A proline, its side chain closed into a ring on its own backbone, sits in one of the loops of this binding site. The target is a flavin reductase family protein from Actinomycetes, possibly one domain of it, and the site spans both loops and strands. All structures and outcomes here, including every effect on binding, were computed rather than measured.

Target sequence: MSATVSDRWSGEFAHDLSNMLPADPHSVQVRAAFNQFPAAVGAVCALVDGERTGLIASSIAVGVSYDPPMVLFSVRKDSQTWPVLRRAPRIGISILSEHQGAVCQQLSARGRDRFQGLTTESGEAGAVFVQEAISWLDCSIAAVTEAGDHEVVVFRVHAVSVAESANPLIYHQTRFRILQATRDG

Starting binder: SEALRAMLANLQQKKAQLEQQFEQEAAQDNSPEAQEYYEEVRSEFDNMIAGVKKLIAEEEAQQ

Predicted starting complex, target first:
């Protein structure tokens, strides 16, 4: 098993934890992360009790506040993952690229090892990030409230990394790519 | 607070932008899969808007 091909391709979208930048309201990187599609598919992940835990948010509302930088999502109250994930002091949000439909499908599936084969990075405070995403947001929970059978979570963004320009995973590209891959496979 | 109301306004504006984009895309792709996606995103934004409104109401009740 050689990683030569994977190493070549992963370099275009690779992030480095040491190169994450503090999320300043006026930073070019924050504005780049927040000015893309108004709603994005994100992997919301952290280490909890030493174990990678995560879920897919089908729409993360980025750029709902710039000062301080904040993002929102909603999650079902009956989620079995969210109660565990919310215990983490820091939560990593990876805004998935158009090429990561398979990652989205895998993290959404029921099962025990949803991170199998995924390259992730963990920060010192336990945020977990998925490699090759278009951006990484290192977050903490600022507020949680209820909306019917959902909870709505406000995240404060502390640091960001934005990779080279790529399109985010959205319904048009995700649905078509997933359907095409399923039919081809 | 003023910050929560700005957040609410931002969410409402983003929802309006998404609805306009969905209308344009529906002219190109009106499949059941696309419609399910549009409805999911609408529902998630409605939840987020309702949540922020509740935060505003809770804050005002404590003043």
């Amino acid at each position: 098993m050689s990683a030569t091909v994977s190493d070549r391709w992963s370099g275009e979208f690779a992030h480095d934890l040491s190169n994450m930048l503090p999320a300043d309201p006026h930073s070019v990187q924050v504005r780049a992360a927040f000015n893309q599609f108004p709603a994005a598919v994100g992997a919301v992940c952290a280490l909890v009790d030493g174990e990678r835990t995560g879920l897919i948010a089908s729409s993360i509302a980025v750029g709902v506040s710039y000062d301080p930088p904040m993002v929102l999502f909603s999650v079902r109250k009956d989620s079995q993952t969210w109660p565990v994930l919310r215990r983490a002091p820091r939560i990593g949000i990876s805004i998935l690229s158009e090429h990561q439909g398979a990652v989205c499908q895998q993290l959404s599936a029921r099962g025990r090892d949803r991170f199998q084969g995924l390259t992730t990075e963990s920060g010192e405070a336990g945020a977990v990030f998925v490699q090759e995403a278009i951006s990484w947001l290192d977050c903490s929970i600022a507020a949680v409230t209820e909306a019917g059978d959902h909870e709505v979570v406000v995240f404060r963004v502390h640091a960001v990394s934005v990779a080279e320009s790529a399109n985010p995973l959205i319904y048009h590209q995700t649905r078509f790519r997933i359907l095409q891959a399923t039919r081809d496979g | 607070s003023e910050a929560l109301r700005a957040m609410l306004a931002n969410l409402q504006q983003k929802k309006a932008q998404l609805e306009q984009q969905f209308e344009q895309e529906a002219a190109q792709d009106n499949s059941p899969e696309a419609q399910e996606y549009y409805e999911e995103v609408r529902s998630e934004f409605d939840n987020m808007i309702a949540g922020v409104k509740k935060l505003i109401a809770e804050e005002e009740a404590q003043q």

The 63-residue minibinder met the target with two helices. Each variant was compared with the reference, the best design up to that point. Substitutions always refer to the binder.

## Variant 1

L18T/N47Y was far inferior to the starting design by the score and had no reliable pose. Binder Leu18, on helix 1, had rested against target Pro38, and Asn47, on helix 2, against target His150. Threonine offers less nonpolar surface and tyrosine needs more room, so either could have been responsible.

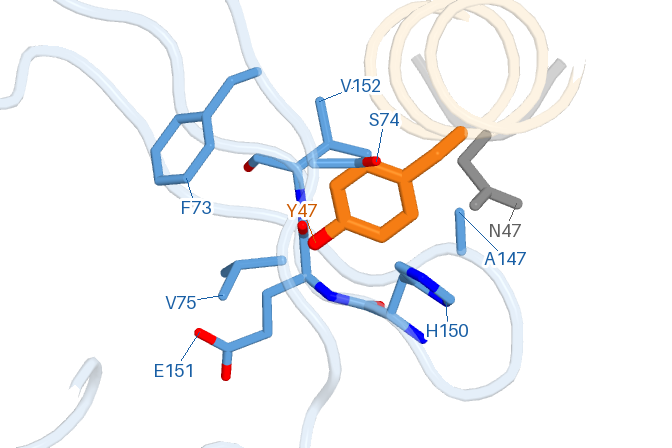
N47Y overlaid on the reference pose near target Ala147 and His150, with the old side chain gray, the new one orange and target residues blue. Here and below, any dashes link polar atoms that lie close in one sampled model; only those that persist from model to model count as bonds in the text.

## Variant 2

With N10M/E36W the score fell far below the reference, and the binder could not be placed with confidence. Its Asn10 had hydrogen-bonded to the backbone of target Val64, which a methionine side chain is ill equipped to do. Glu36 had only grazed target Arg175, but a bulky tryptophan may have been hard to accommodate.

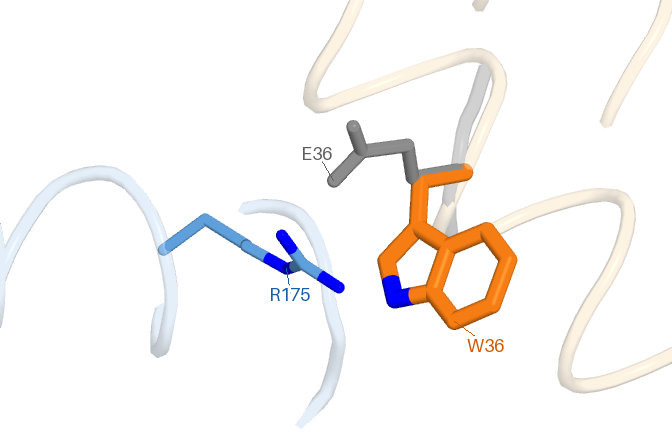
E36W overlaid on the reference pose beside target Arg175.

## Variant 3

A34I/L55A also proved far inferior, leaving no dependable pose. Binder Ala34 had made no lasting contact, whereas Leu55 had covered target strand residues Ala143 and Thr145. Trimming that leucine to a methyl group is the likelier cause, though it was not tested alone.

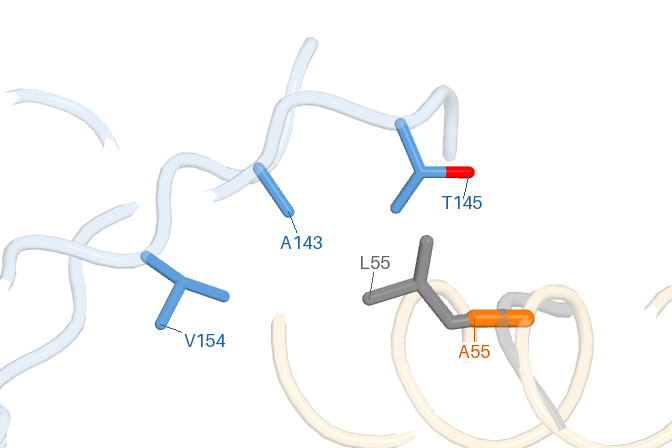
L55A overlaid on the reference pose with target Ala143, Thr145 and Val154.

## Variant 4

By the score, E40M/E44Q was inferior. On helix 2, Glu44 had hydrogen-bonded to target Ser58 and the backbone of Ser59, while Gln44 bonded only to Ser59. Met40 leaned on Ser58, which Glu40 had merely brushed, and binder Asp29 gained a salt bridge to target Arg175. The serine hydroxyls may prefer a carboxylate partner.

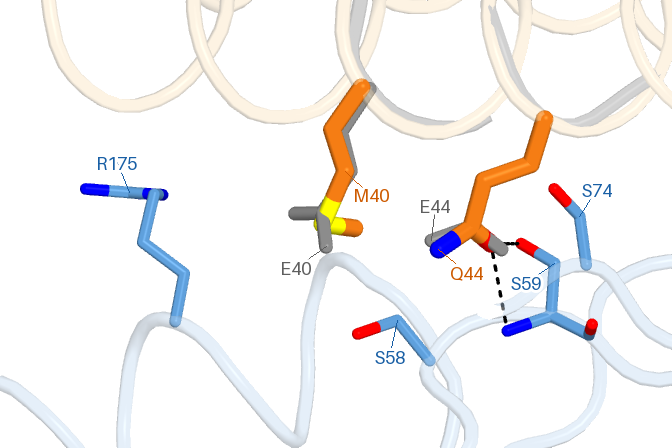
E40M/E44Q with target Ser58, Ser59, Ser74 and Arg175.

## Variant 5

N10R/F45Y was superior and became the reference. Binder Phe45 had lain against target Ala39 and Ala61. Tyr45 lay against Ala61 and Pro38 and hydrogen-bonded to the proline's backbone, a plausible source of the gain because it adds a polar anchor while keeping the ring. Arg10 still touched target Val64 but lacked the asparagine's backbone bond. Binder Leu11 and Lys14 lost contact with target Leu72 and Gly63, respectively.

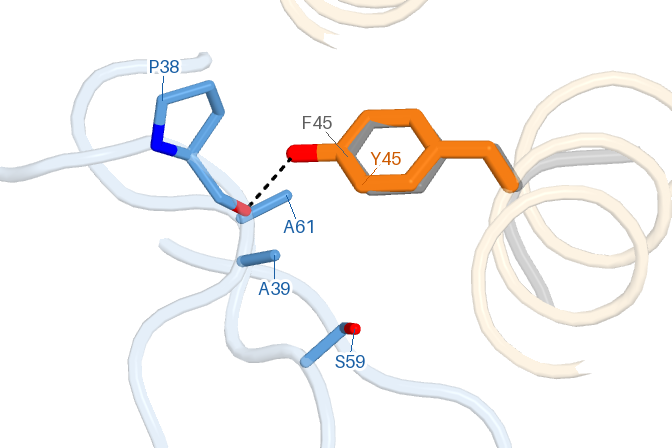
F45Y among target Pro38, Ala39, Ser59 and Ala61.

## Variant 6

The score put A50V/L55T far below the reference, with no trustworthy pose. Binder Ala50 had scarcely reached target Ala147, and Leu55 had rested on target Thr145. Shortening Leu55 had again accompanied a large loss, although valine and threonine both branch near the backbone and may also have destabilized helix 2.

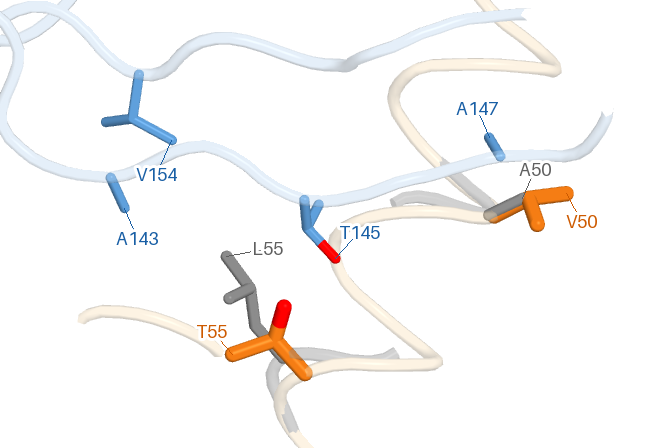
A50V/L55T overlaid on the reference pose near target Ala143, Thr145 and Ala147.

## Variant 7

L18K/E44D came out far inferior, and its placement was uncertain. Binder Leu18 had nestled against target Phe37 and Pro38, a nonpolar patch ill suited to a charge. Glu44 had bonded to target Ser58, and aspartate has a shorter reach. This pair alone could not separate the two effects.

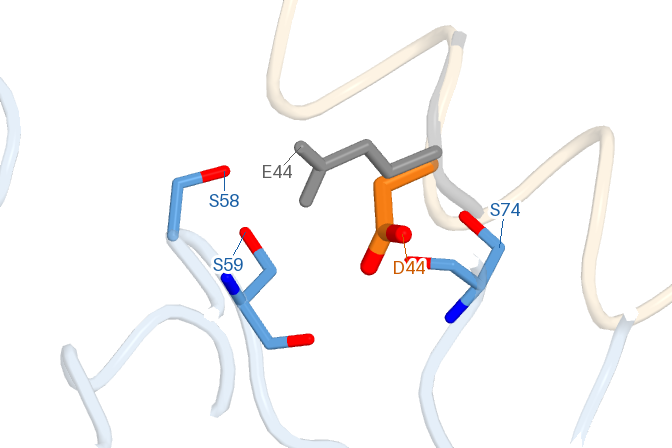
E44D overlaid on the reference pose with target Ser58, Ser59 and Ser74.

## Variant 8

Q17R/E44D was about level with the reference, which was retained. Binder Asp44 hydrogen-bonded to both target Ser58 and Ser59, where glutamate had reached only Ser58. Arg17 lost the glutamine's contact with target Pro38, and binder Glu25 gained a salt bridge to target Arg177. Since aspartate was tolerated here, L18K probably caused the preceding loss.

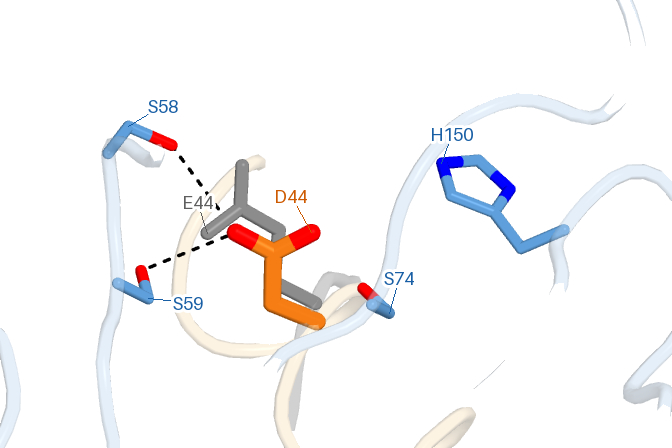
E44D with target Ser58, Ser59, Ser74 and His150.

## Variant 9

For L18T/Y45F the result was far inferior by the score. The pose shifted, and binder Thr18 kept target Pro38 but lost Phe37. Phe45, having no hydroxyl, gave up the bond to the Pro38 backbone and touched Ala39 in place of Pro38 and Ala61. Both substitutions thus loosened contact with the same target loop.

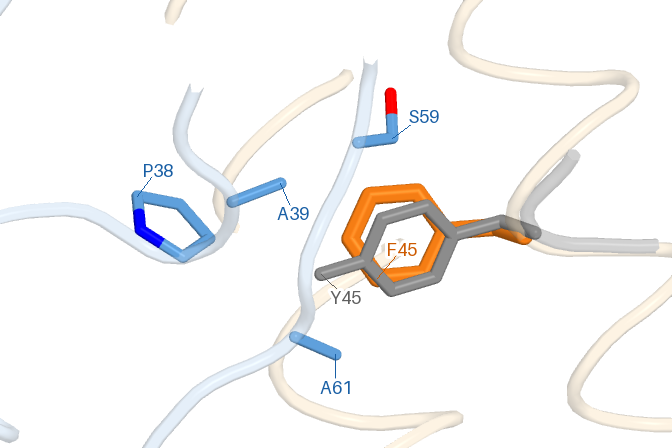
Y45F near target Pro38, Ala39 and Ala61.

## Variant 10

E44D/N47Y scored as superior and was carried forward. Binder Asp44 again bonded to both target serines. Asn47 had touched and hydrogen-bonded to target His150; the larger Tyr47 spread across Ala147 and His150 and bonded to Asp149. Binder Lys54 also gained a bond to the backbone of target Glu146. The tyrosine's wider coverage may explain the gain, and its acceptance here points to L18T as the trouble in variant 1.

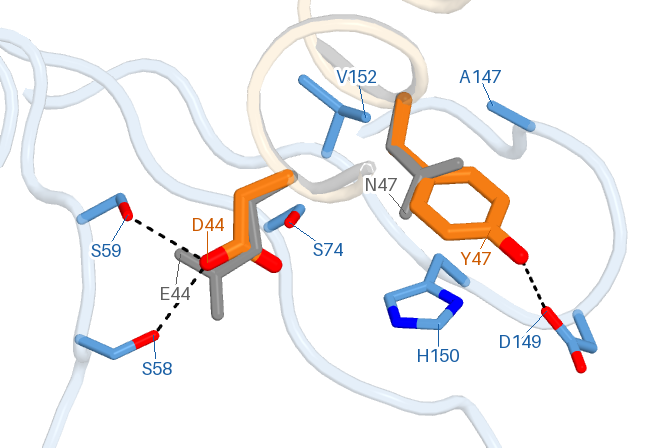
E44D/N47Y with target Ser58, Ser59, Ala147, Asp149 and His150.

## Variant 11

Q21M/Y38F was superior by the score and took over as the reference. Binder Met21, like the glutamine before it, lay on target Phe37, and its nonpolar thioether plausibly suits an aromatic ring better than an amide does. Binder residue 38 stayed peripheral, grazing target His172 as tyrosine and Phe176 as phenylalanine. Binder Leu11 regained contact with target Leu72.

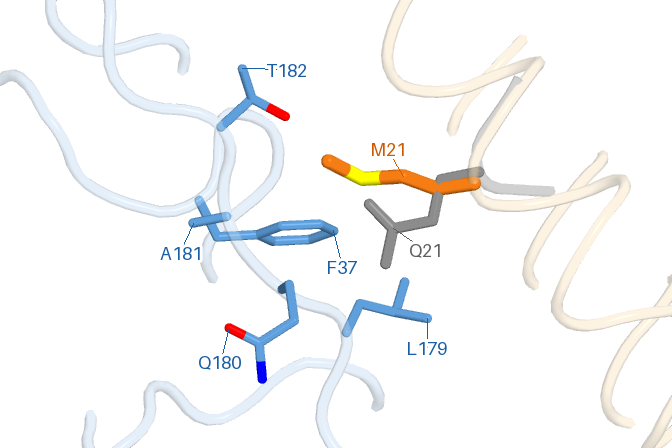
Q21M near target Phe37, Leu179 and Thr182.

## Variant 12

A34R/Y47F ranked as inferior. Binder Phe47 preserved the contacts with target Ala147 and His150 but could not bond to Asp149, which suggests that the hydroxyl was useful. Arg34 only skimmed target His172, where alanine had made no steady contact, and binder Glu25 lost target Phe176.

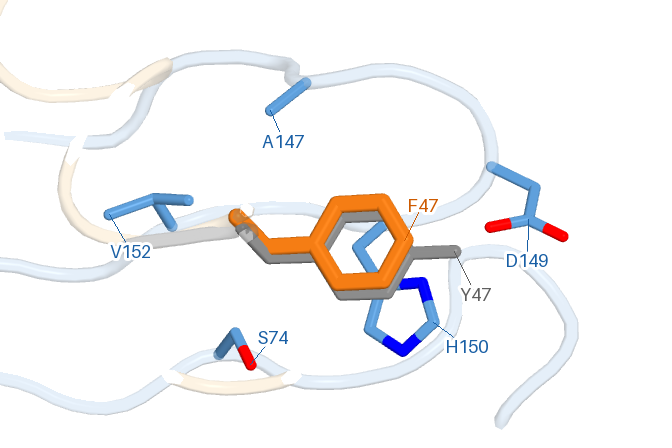
Y47F with target Ala147, Asp149 and His150.

## Variant 13

R10H/Y45I gave a far inferior score and no credible pose. Binder Arg10 had stretched along target Val64 and Tyr66, a span histidine may be too short to cover. Isoleucine removed both the ring and the hydroxyl with which Tyr45 had engaged target Pro38.

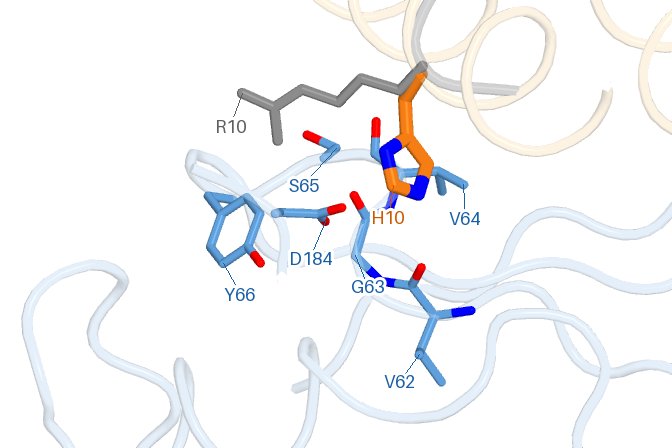
R10H overlaid on the reference pose near target Val64, Tyr66 and Asp184.

## Variant 14

Q17E/Y45L was likewise far inferior, with no well-defined pose. Binder Gln17 had touched target Thr182, and glutamate introduced a charge there. Leucine is a good helix former, but it could not supply the bond from Tyr45 to the backbone of target Pro38, hinting that nonpolar bulk alone was insufficient.

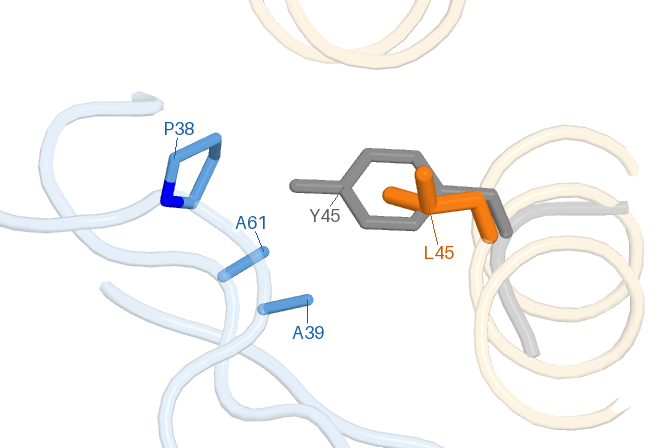
Y45L overlaid on the reference pose with target Pro38, Ala39 and Ala61.

## Variant 15

The score judged Q17R/Y37M inferior. Binder Tyr37 had lain on target Ile170 and Tyr171, while the flexible Met37 touched Tyr171, Arg175, Phe176 and Leu179. Arg17 lost the glutamine's contact with target Thr182. On helix 1, Leu11, Lys14 and Leu18 lost target Leu72, Pro38 and Ala39, respectively, so the wider local contact may have come at the cost of overall fit.

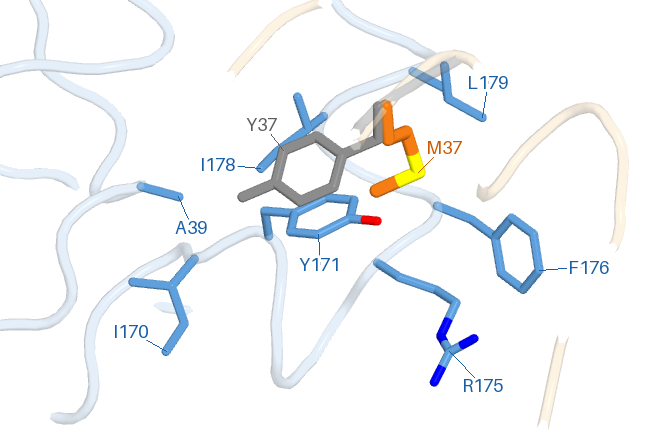
Y37M with target Ile170, Tyr171, Arg175, Phe176 and Leu179.

## Variant 16

E33T/Y45E fell to a far inferior score, without a convincing pose. Binder Glu33 had been marginal, just reaching target Thr174. The likelier problem was Glu45, since a carboxylate cannot donate a hydrogen bond to the carbonyl of target Pro38 and is costly to bury beside nonpolar residues.

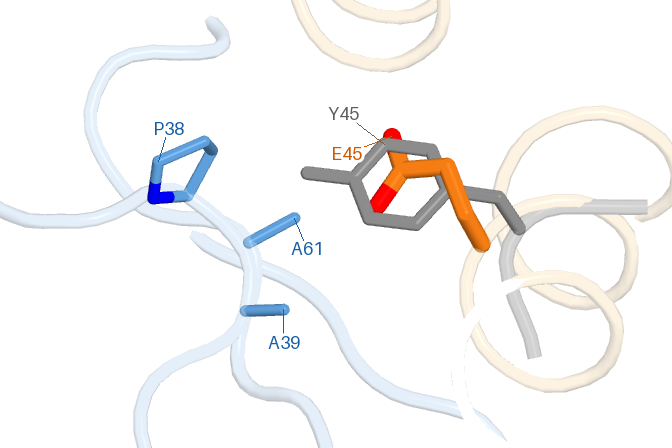
Y45E overlaid on the reference pose with target Pro38, Ala39 and Ala61.

## Variant 17

K14Q/Y47A was inferior to the reference. Binder Gln14 kept the lysine's contact with target Pro38 and its bond to the Val62 backbone, but lost Gly63, Val64 and the salt bridge to Asp184. Ala47 retained only target His150, giving up Ala147 and Asp149. Binder Glu25 and Tyr45 also lost packing against target Phe176 and Pro38, and a new bond from Asp44 to target Ser74 apparently did not compensate.

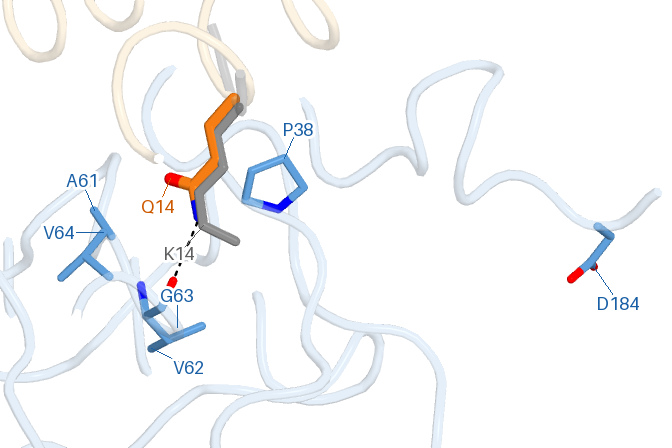
K14Q near target Pro38, Val62, Gly63, Val64 and Asp184.

## Variant 18

E36G/E40S left the score essentially unchanged, and the reference stood. Binder residue 36 had no steady contact as either glutamate or glycine. Ser40 lost the hydrogen bond from Glu40 to target Ser58, which therefore appeared dispensable, perhaps because Asp44 already served that serine.

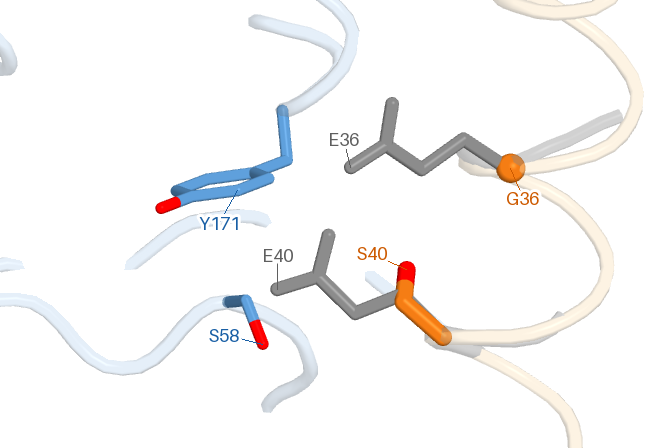
E36G/E40S with target Ser58 and Tyr171.

## The resulting design

The best design overall was variant 11, carrying N10R/Q21M/Y38F/E44D/F45Y/N47Y. It was far superior to the start by the score, and its interface was predicted with confidence.

Final binder: SEALRAMLARLQQKKAQLEQMFEQEAAQDNSPEAQEYFEEVRSDYDYMIAGVKKLIAEEEAQQ

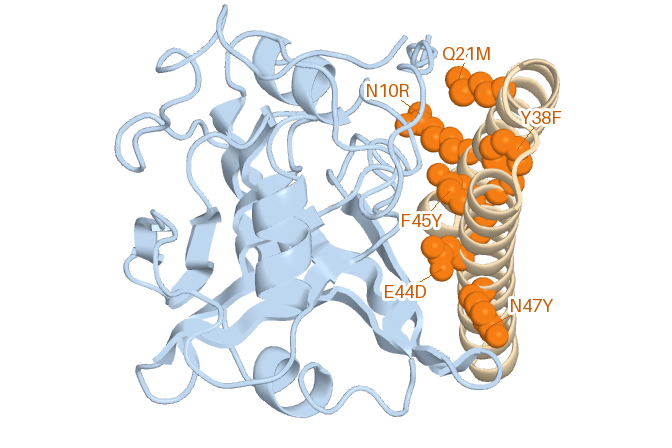
The whole complex, with the target pale blue, the binder pale orange and side chains that differ from the start as orange spheres.

## What the target wants

Substitutions always came in pairs, so preferences at single positions are inferences. Around the target's Phe37 and Pro38, the predictions favored leucine at binder position 18, methionine at 21 and tyrosine at 45, with its hydroxyl bonded to the proline's backbone. They also favored tyrosine at 47 for target Ala147, Asp149 and His150, a carboxylate at 44 for Ser58 and Ser59, lysine at 14 for the Val62 backbone and Asp184, and tyrosine at 37 for Ile170 and Tyr171.

Leucine at 55 was favored over target Ala143 and Thr145. Binder Met7, Leu11 and Met48 supplied further nonpolar contact around target Val64, Met70 and Leu72, though they were never varied.

The predictions disfavored polar or charged replacements for Leu18, smaller residues at 55, nonaromatic residues at 45 and loss of the hydroxyl at 47. Positions 36 and 40 accepted small residues with little change in predicted binding.